# Substitutions in a minibinder against an Enterococcus DUF86 protein

The target was a DUF86 domain-containing protein from Enterococcus, possibly a single domain of it.

Target sequence: MNSDKTNQTLREIVACCQNIQQLIEYFGDNPTIFVQTNEYICAVIGQCMFLRDLVRFSLPYQWKQDHQEVVWIRVVRICNMCAHPYKNRLNLFRLWFFIKCDIPVLVAFCQKFLAQKK

Starting minibinder: MIEKMVKLINEGNLSELLKAIEEMIDSGKSPDEIFEILFEVVKKLGSSASEETWKIFGRLVYLVDDYFD

In silico complex, binder last:
């Protein structure tokens, strides 16, 4: 089910993911720098909170059920787990793997889906 | 364990890497302990990790997520 709302939400998801990729380029593609740099961590978390809300609230439920190439509930859960990074440093390890492993897959899927609608 | 996993990643041996994750789970390690080990592996690989290497990490991390969910 394709709608203008779904397509707009997917474009916003891509923008969040691309902002995260730009943060990696700006601060450094280095896991040690990430866990030691509060500005880097905070900027990533900010984008993750926008991403969470887009996936959880703006992306239609049935559409997500029809497109399980992405594990949407895992995206939401990881973003939620990172809401309190200073209380649980080990969430930073999973967050690093999220931005390095999950974000590129999410971008690739969204862009592929959007391209097929032209 | 860290050195073993670095070697297996450089070899692209996904099946032995998945087995190593399963062995850590079976030995009673928590997800936090496993992610810490994986984080140390990525630090030893440095900035030279390829796109294929990150796909491998994605598979390993999802196995841990799947077990402990």
């Amino acid at each position: 089910m394709n709608s203008d709302k779904t397509n707009q939400t997917l474009r916003e998801i891509v923008a969040c993911c691309q902002n995260i990729q730009q943060l990696i380029e700006y601060f450094g593609d280095n896991p040690t720098i990430f866990v030691q740099t509060n500005e880097y961590i905070c900027a990533v978390i900010g984008q993750c909170m926008f991403l969470r809300d887009l996936v959880r609230f703006s992306l239609p439920y049935q559409w997500k059920q029809d497109h399980q190439e992405v594990v949407w509930i895992r995206v939401v859960r990881i973003c939620n787990m990172c809401a309190h990074p200073y209380k649980n440093r080990l969430n930073l390890f999973r967050l690093w793997f999220f931005i390095k492993c999950d974000i590129p897959v999410l971008v690739a899927f969204c862009q592929k889906f959007l391209a097929q609608k032209k | 364990m860290i050195e073993k996993m670095v070697k297996l990643i450089n070899e692209g041996n996904l099946s032995e890497l998945l087995k190593a994750i399963e062995e850590m789970i079976d030995s009673g390690k928590s997800p936090d302990e496993i992610f810490e080990i994986l984080f140390e592996v990525v630090k030893k690989l440095g900035s030279s990790a390829s796109e294929e290497t990150w796909k491998i990490f994605g598979r390993l991390v999802y196995l841990v997520d799947d077990y402990f969910d």

All structures and binding outcomes described here are computed predictions, not experimental measurements.

Trial 1. Phe39Glu replaced a ring in the binder's third helix that packed against target Pro31, Val35, Phe93 and Trp96. It was predicted to be very harmful relative to the starting design, which remained the current lead. No reliable complex emerged, probably because a carboxylate is costly to bury among nonpolar side chains.

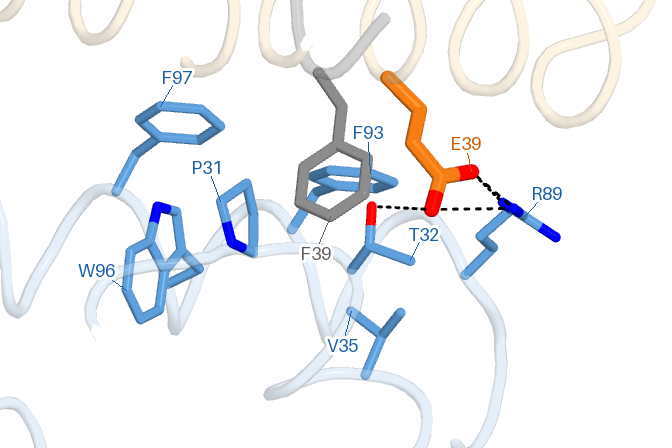
Phe39Glu beside target Pro31, Val35, Phe93 and Trp96, with the old side chain gray, the new one orange and target residues blue. Here and below, any dashes link polar atoms that lie close in one sampled model; some don't hold up in repeat predictions, and the text doesn't count them.

Trial 2. Ser48Glu changed a binder loop residue that had no stable contact with the target. The substitution was predicted to be harmless but brought no gain, and it was not kept. Glutamate found no steady partner either, which likely explains the indifference.

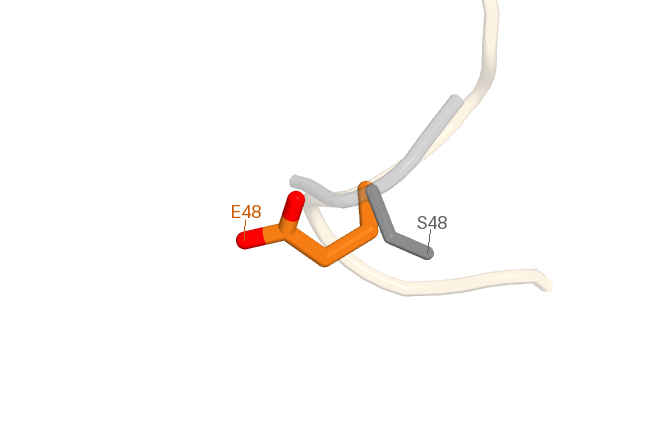
Ser48Glu, with no target residue near enough to draw.

Trial 3. Asp32Ile + Lys43Val + Asp65Trp removed three charges. Asp32 had rested on target Leu90, Lys43 had grazed target Pro31 and Thr32, and Asp65, in the fourth helix, had formed salt bridges with target Arg74 and Arg94. The set was predicted to be severely harmful, leaving the current lead unchanged. The binding mode became uncertain. Losing both bridges was a plausible cause, though no substitution was isolated here.

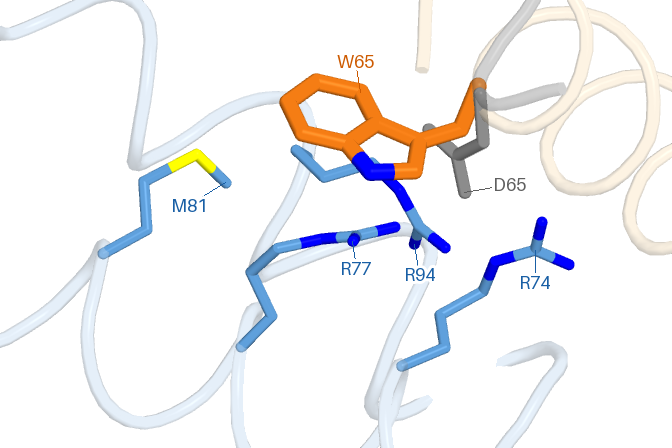
Asp65Trp overlaid on the earlier pose, near target Arg74, Arg77, Met81 and Arg94.

Trial 4. Phe39Trp + Gly58Ile + Val61Met enlarged three binder residues. Phe39 had occupied the nonpolar patch around target Phe93, Gly58 had brushed target Cys101, and Val61 had lain against target Arg94 and Phe97. Together they were predicted to be highly harmful and were dropped. The binder had no dependable placement, perhaps because the added bulk held its helices off the target.

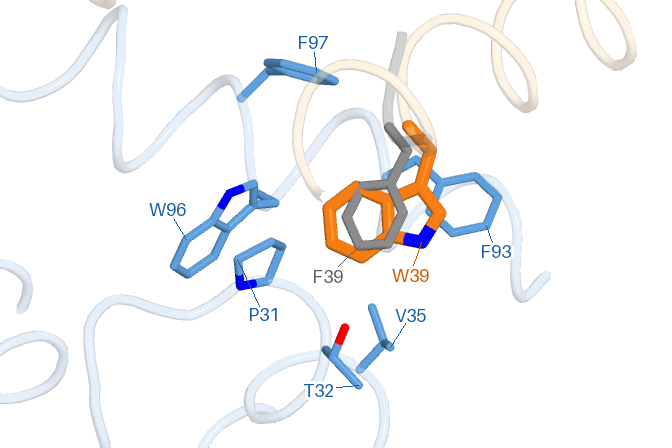
Phe39Trp overlaid on the earlier pose, among target Pro31, Val35, Phe93 and Trp96.

Trial 5. Asp32Ser + Tyr62Gln + Asp69Asn introduced neutral polar side chains. Asp32 had touched target Leu90, Tyr62 had packed on target Arg74 and hydrogen-bonded to target Asp102, and Asp69, just past the fourth helix, had paired with target Arg77. This combination was predicted to be strongly harmful and was discarded. No convincing complex formed, possibly because a ring and an acid were both withdrawn from the arginine-rich surface.

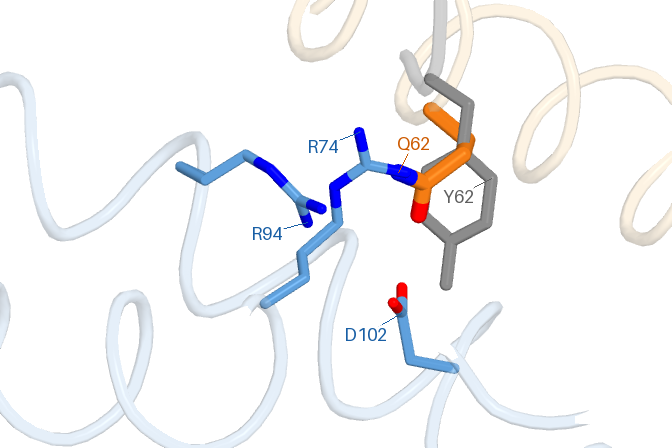
Tyr62Gln overlaid on the earlier pose, near target Arg74, Arg94 and Asp102.

Trial 6. Phe39Leu + Val42Leu + Lys43Tyr reshaped the binder around target Pro31, which Phe39 and Val42 had packed against and Lys43 had only skimmed. The current lead stood, as the trio was predicted to be very harmful. The model could not settle on a pose. Leucine may have covered the nonpolar patch less well than Phe39, or the larger neighbors may have crowded the proline.

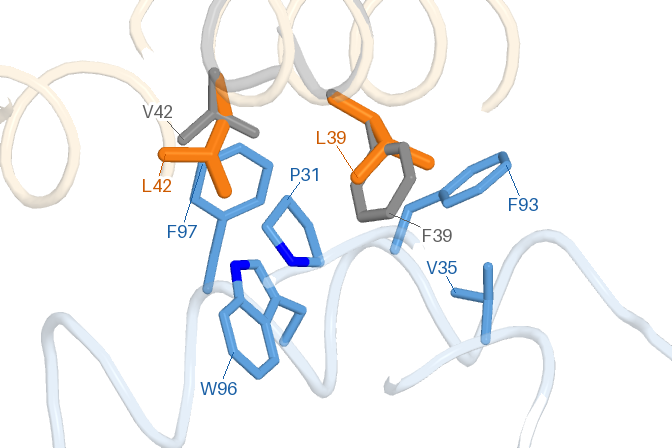
Phe39Leu + Val42Leu overlaid on the earlier pose, facing target Pro31, Val35, Phe93, Trp96 and Phe97.

Trial 7. Phe35Trp + Glu36Gln + Phe39Trp altered residues that had packed, respectively, on target Arg94, on target Phe93 and on the wider patch around Phe93. The result was predicted to be severely harmful and was set aside. Docking was again unreliable, and two bulky indoles may have been more than this surface could accommodate.

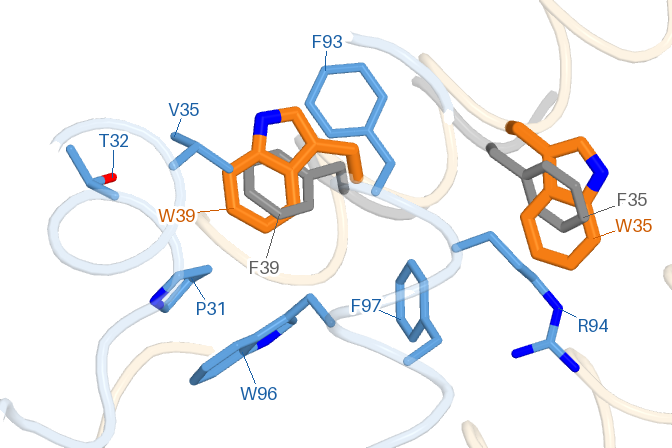
Phe39Trp and Phe35Trp overlaid on the earlier pose, near target Pro31, Phe93, Arg94 and Trp96.

Trial 8. Asp65Ser changed only the acid that bridged target Arg74 and Arg94. Even alone it was predicted to be highly harmful, so aspartate stayed. No trustworthy pose remained. Serine is short and uncharged, which suggested that the interface depended on a negative charge between these arginines, as trial 3 had hinted.

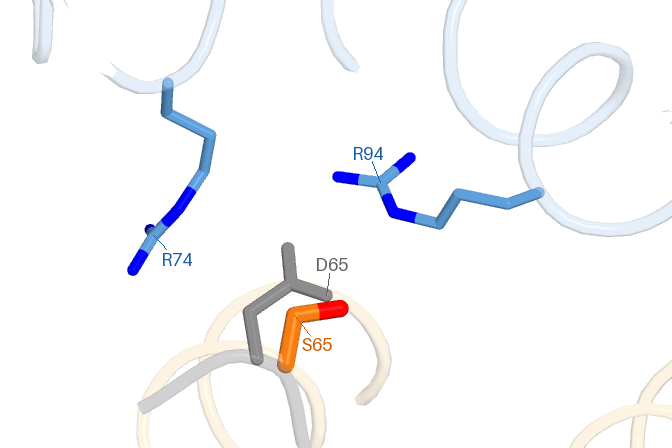
Asp65Ser overlaid on the earlier pose, beside target Arg74 and Arg94.

Trial 9. Phe39Ile + Val42Leu + Gly58Leu placed branched aliphatic side chains where the binder had met the target's Phe93 patch, packed on its Pro31 and grazed its Cys101. They were predicted to be strongly harmful and went no further. The complex was poorly defined, so hydrophobicity alone seemed insufficient, although the poor fit could have arisen at any of the three sites.

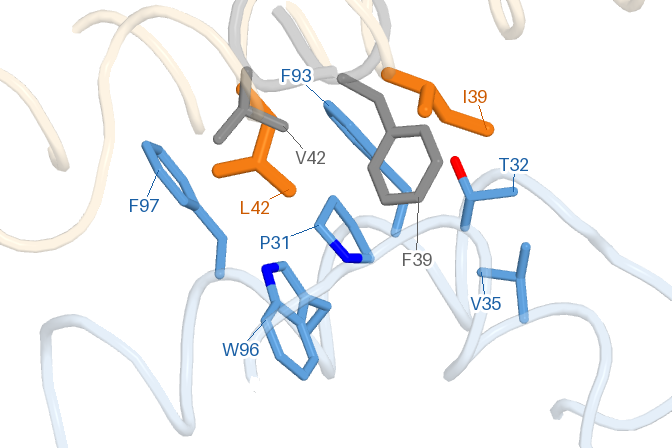
Phe39Ile + Val42Leu near target Pro31, Val35, Phe93, Trp96 and Phe97.

Trial 10. Phe57Lys + Asp66Met + Asp69Val replaced a fourth-helix ring that lay on target Phe97 and two acids that paired with target Arg74 and Arg77. This set, too, was predicted to be very harmful, and the starting design remained the current lead. No credible pose was found. Putting charge against an aromatic ring and nonpolar groups against arginines probably mismatched both surfaces.

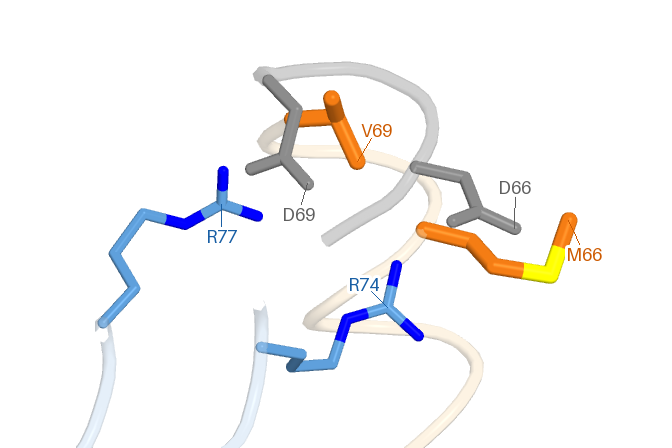
Asp69Val and Asp66Met overlaid on the earlier pose, near target Arg74 and Arg77.

Trial 11. Lys43Val changed a third-helix residue that had made only glancing contact with target Pro31 and Thr32. It was predicted to be helpful, and the variant became the current lead. Valine packed against Pro31, whose nonpolar ring likely suited a compact hydrophobic group better than a flexible, charged one. The loss in trial 3 therefore probably came from the accompanying substitutions.

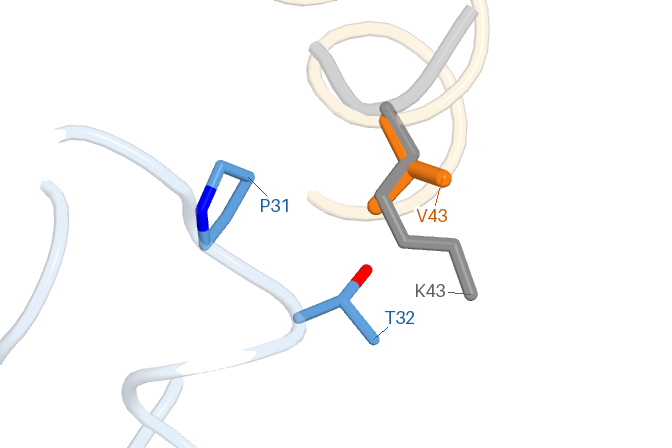
Lys43Val beside target Pro31 and Thr32.

Trial 12. Val61Ile + Tyr62Phe + Asp65Asn made three conservative changes in the fourth helix. Val61 had packed on target Arg94 and Phe97, Tyr62 had leaned on target Arg74, and Asp65 had bridged both arginines. The group was predicted to be severely harmful and was rejected. The binder lost its well-defined position. Asparagine keeps aspartate's shape without its charge, so the result fitted trial 8, though the other substitutions may have contributed.

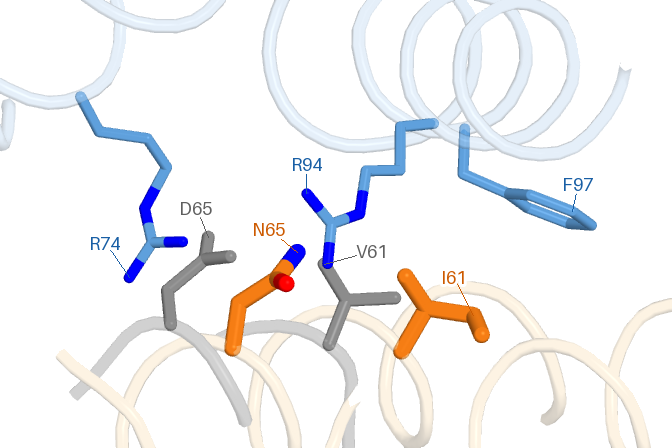
Asp65Asn and Val61Ile near target Arg74, Arg94 and Phe97.

Trial 13. Phe35Tyr + Val42Ala + Leu45Val changed the third helix. In the current lead, Phe35 had packed on target Arg94, Val42 had touched target Pro31 and Phe97, and Leu45 had lacked a steady target contact. The three were predicted to be helpful together and were carried forward. Tyr35 stayed on Arg94, Ala42 kept only Phe97, Val45 still had no stable partner, and a salt bridge between binder Asp69 and target Arg74 disappeared. These contacts did not explain the gain.

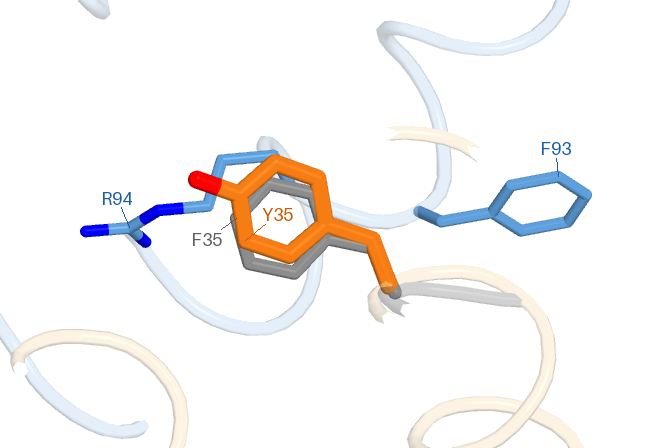
Phe35Tyr beside target Phe93 and Arg94.

Trial 14. Phe39Tyr added a hydroxyl to the ring that sat among target Pro31, Val35, Phe93 and Trp96. The addition was predicted to be harmful, and phenylalanine was retained. Tyr39 lost Trp96 while keeping the other contacts. Given the earlier variants at this position, the patch appeared to prefer both the shape and the wholly nonpolar character of a phenyl ring.

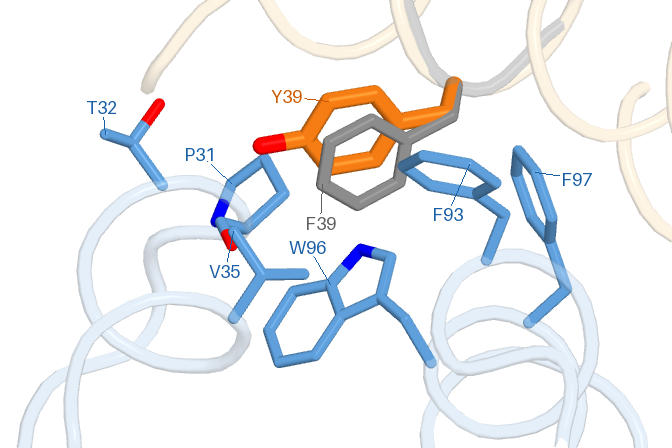
Phe39Tyr among target Pro31, Val35, Phe93 and Trp96.

Trial 15. Glu36Gln + Ser48Glu + Phe57Leu changed the residues resting on target Phe93 and Phe97, along with the loop serine that had no steady partner. The current lead was kept because the set was predicted to be strongly harmful. Gln36 and Leu57 held the same partners and Glu48 gained none, so the contacts offered no clear explanation. Since Ser48Glu had been harmless earlier, the lost charge at 36 or the lost ring at 57 was more suspect.

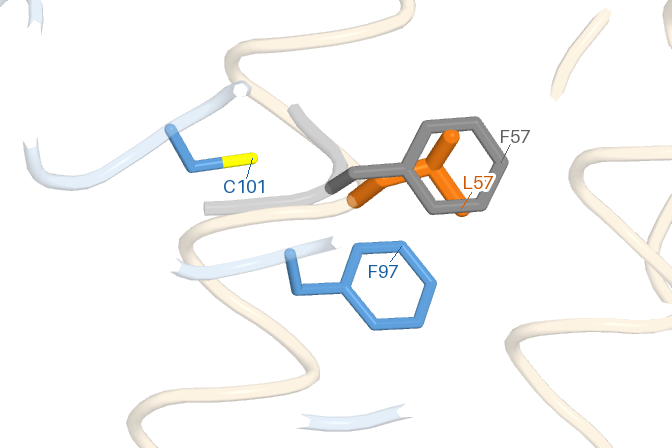
Phe57Leu beside target Phe97 and Cys101.

Trial 16. Tyr35Thr shrank the binder residue that lay against target Arg94. This was predicted to be harmful, and Tyr35 stayed in the current lead. Threonine only brushed target Phe93, Arg94 and Phe97. It was probably too short to supply the flat face that phenylalanine or tyrosine offered the arginine.

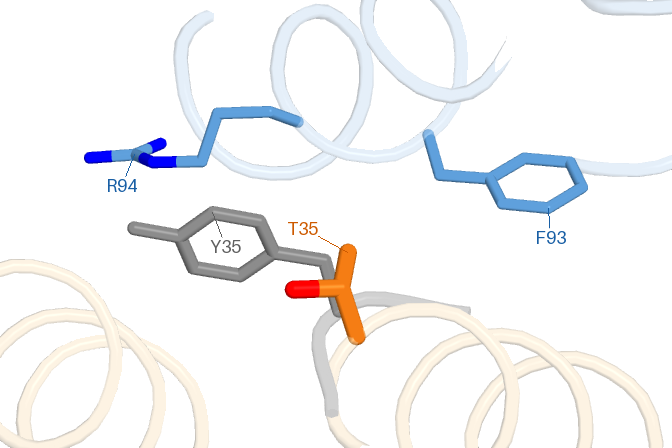
Tyr35Thr near target Phe93 and Arg94.

Trial 17. Tyr35Phe + Trp54Tyr + Tyr62His exchanged three rings. Tyr35 had packed on target Arg94, and Trp54, in the fourth helix, on target Trp96, Phe97, Lys100 and Cys101. Tyr62 had contacted target Arg74 and hydrogen-bonded to target Asp102. The combination was predicted to be helpful and became the current lead. Phe35 and His62 preserved their predecessors' contacts, while Tyr54 kept the packing and added a hydrogen bond to Trp96. That bond may have contributed, but no substitution was tested alone.

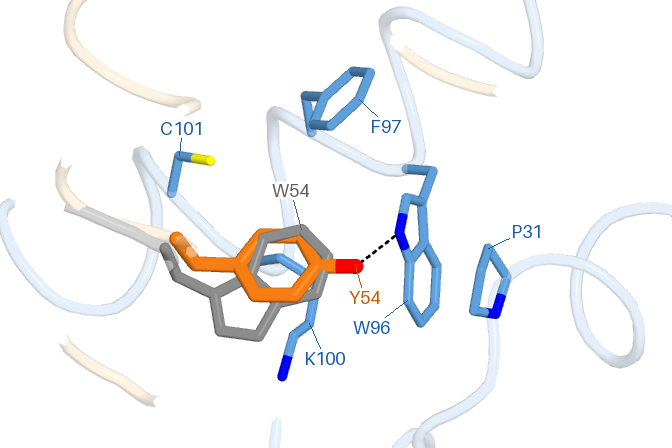
Trp54Tyr among target Pro31, Trp96, Phe97, Lys100 and Cys101.

The design from trial 17 was the best overall, with a confidently modelled interface and predicted binding far better than the start. It carried Val42Ala + Lys43Val + Leu45Val + Trp54Tyr + Tyr62His, with position 35 back at phenylalanine.

Final minibinder: MIEKMVKLINEGNLSELLKAIEEMIDSGKSPDEIFEILFEVAVKVGSSASEETYKIFGRLVHLVDDYFD

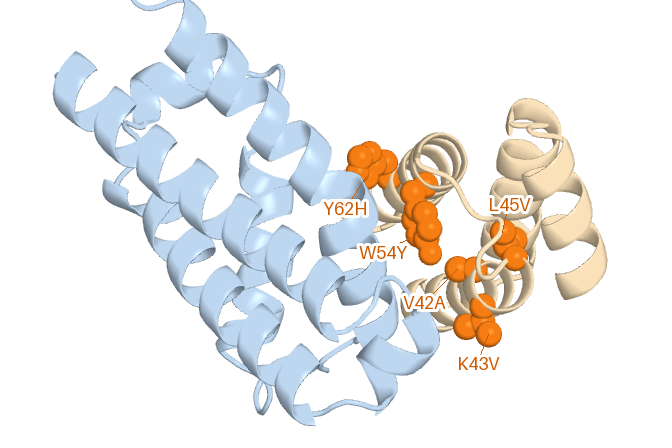
The final complex, with the target pale blue, the binder pale orange and side chains that differ from the start as orange spheres.

Against the target's nonpolar surface, the predictions favored phenylalanine at binder position 39, among Pro31, Val35, Phe93 and Trp96, and a compact valine at 43 beside Pro31. Target Phe97 was covered by binder Leu38, Ala42, Tyr54, Phe57 and Val61, while binder Glu36 rested on target Phe93. Phenylalanine or tyrosine at binder position 35 suited target Arg94, and a ring able to hydrogen-bond, tyrosine or histidine, served at 62 beside target Asp102.

Against the target's arginines, the predictions favored acids, most clearly binder Asp65 between Arg74 and Arg94. In the final model, binder Asp66, Asp69 and Asp32 also paired with target Arg74, Arg77 and Arg89, respectively, though none was tested alone. The predictions argued most directly against neutralizing Asp65, making position 39 polar or shrinking position 35 to threonine. Added bulk at 42 or 58 and loss of the ring at 57 also looked best avoided, on the weaker evidence of combined substitutions.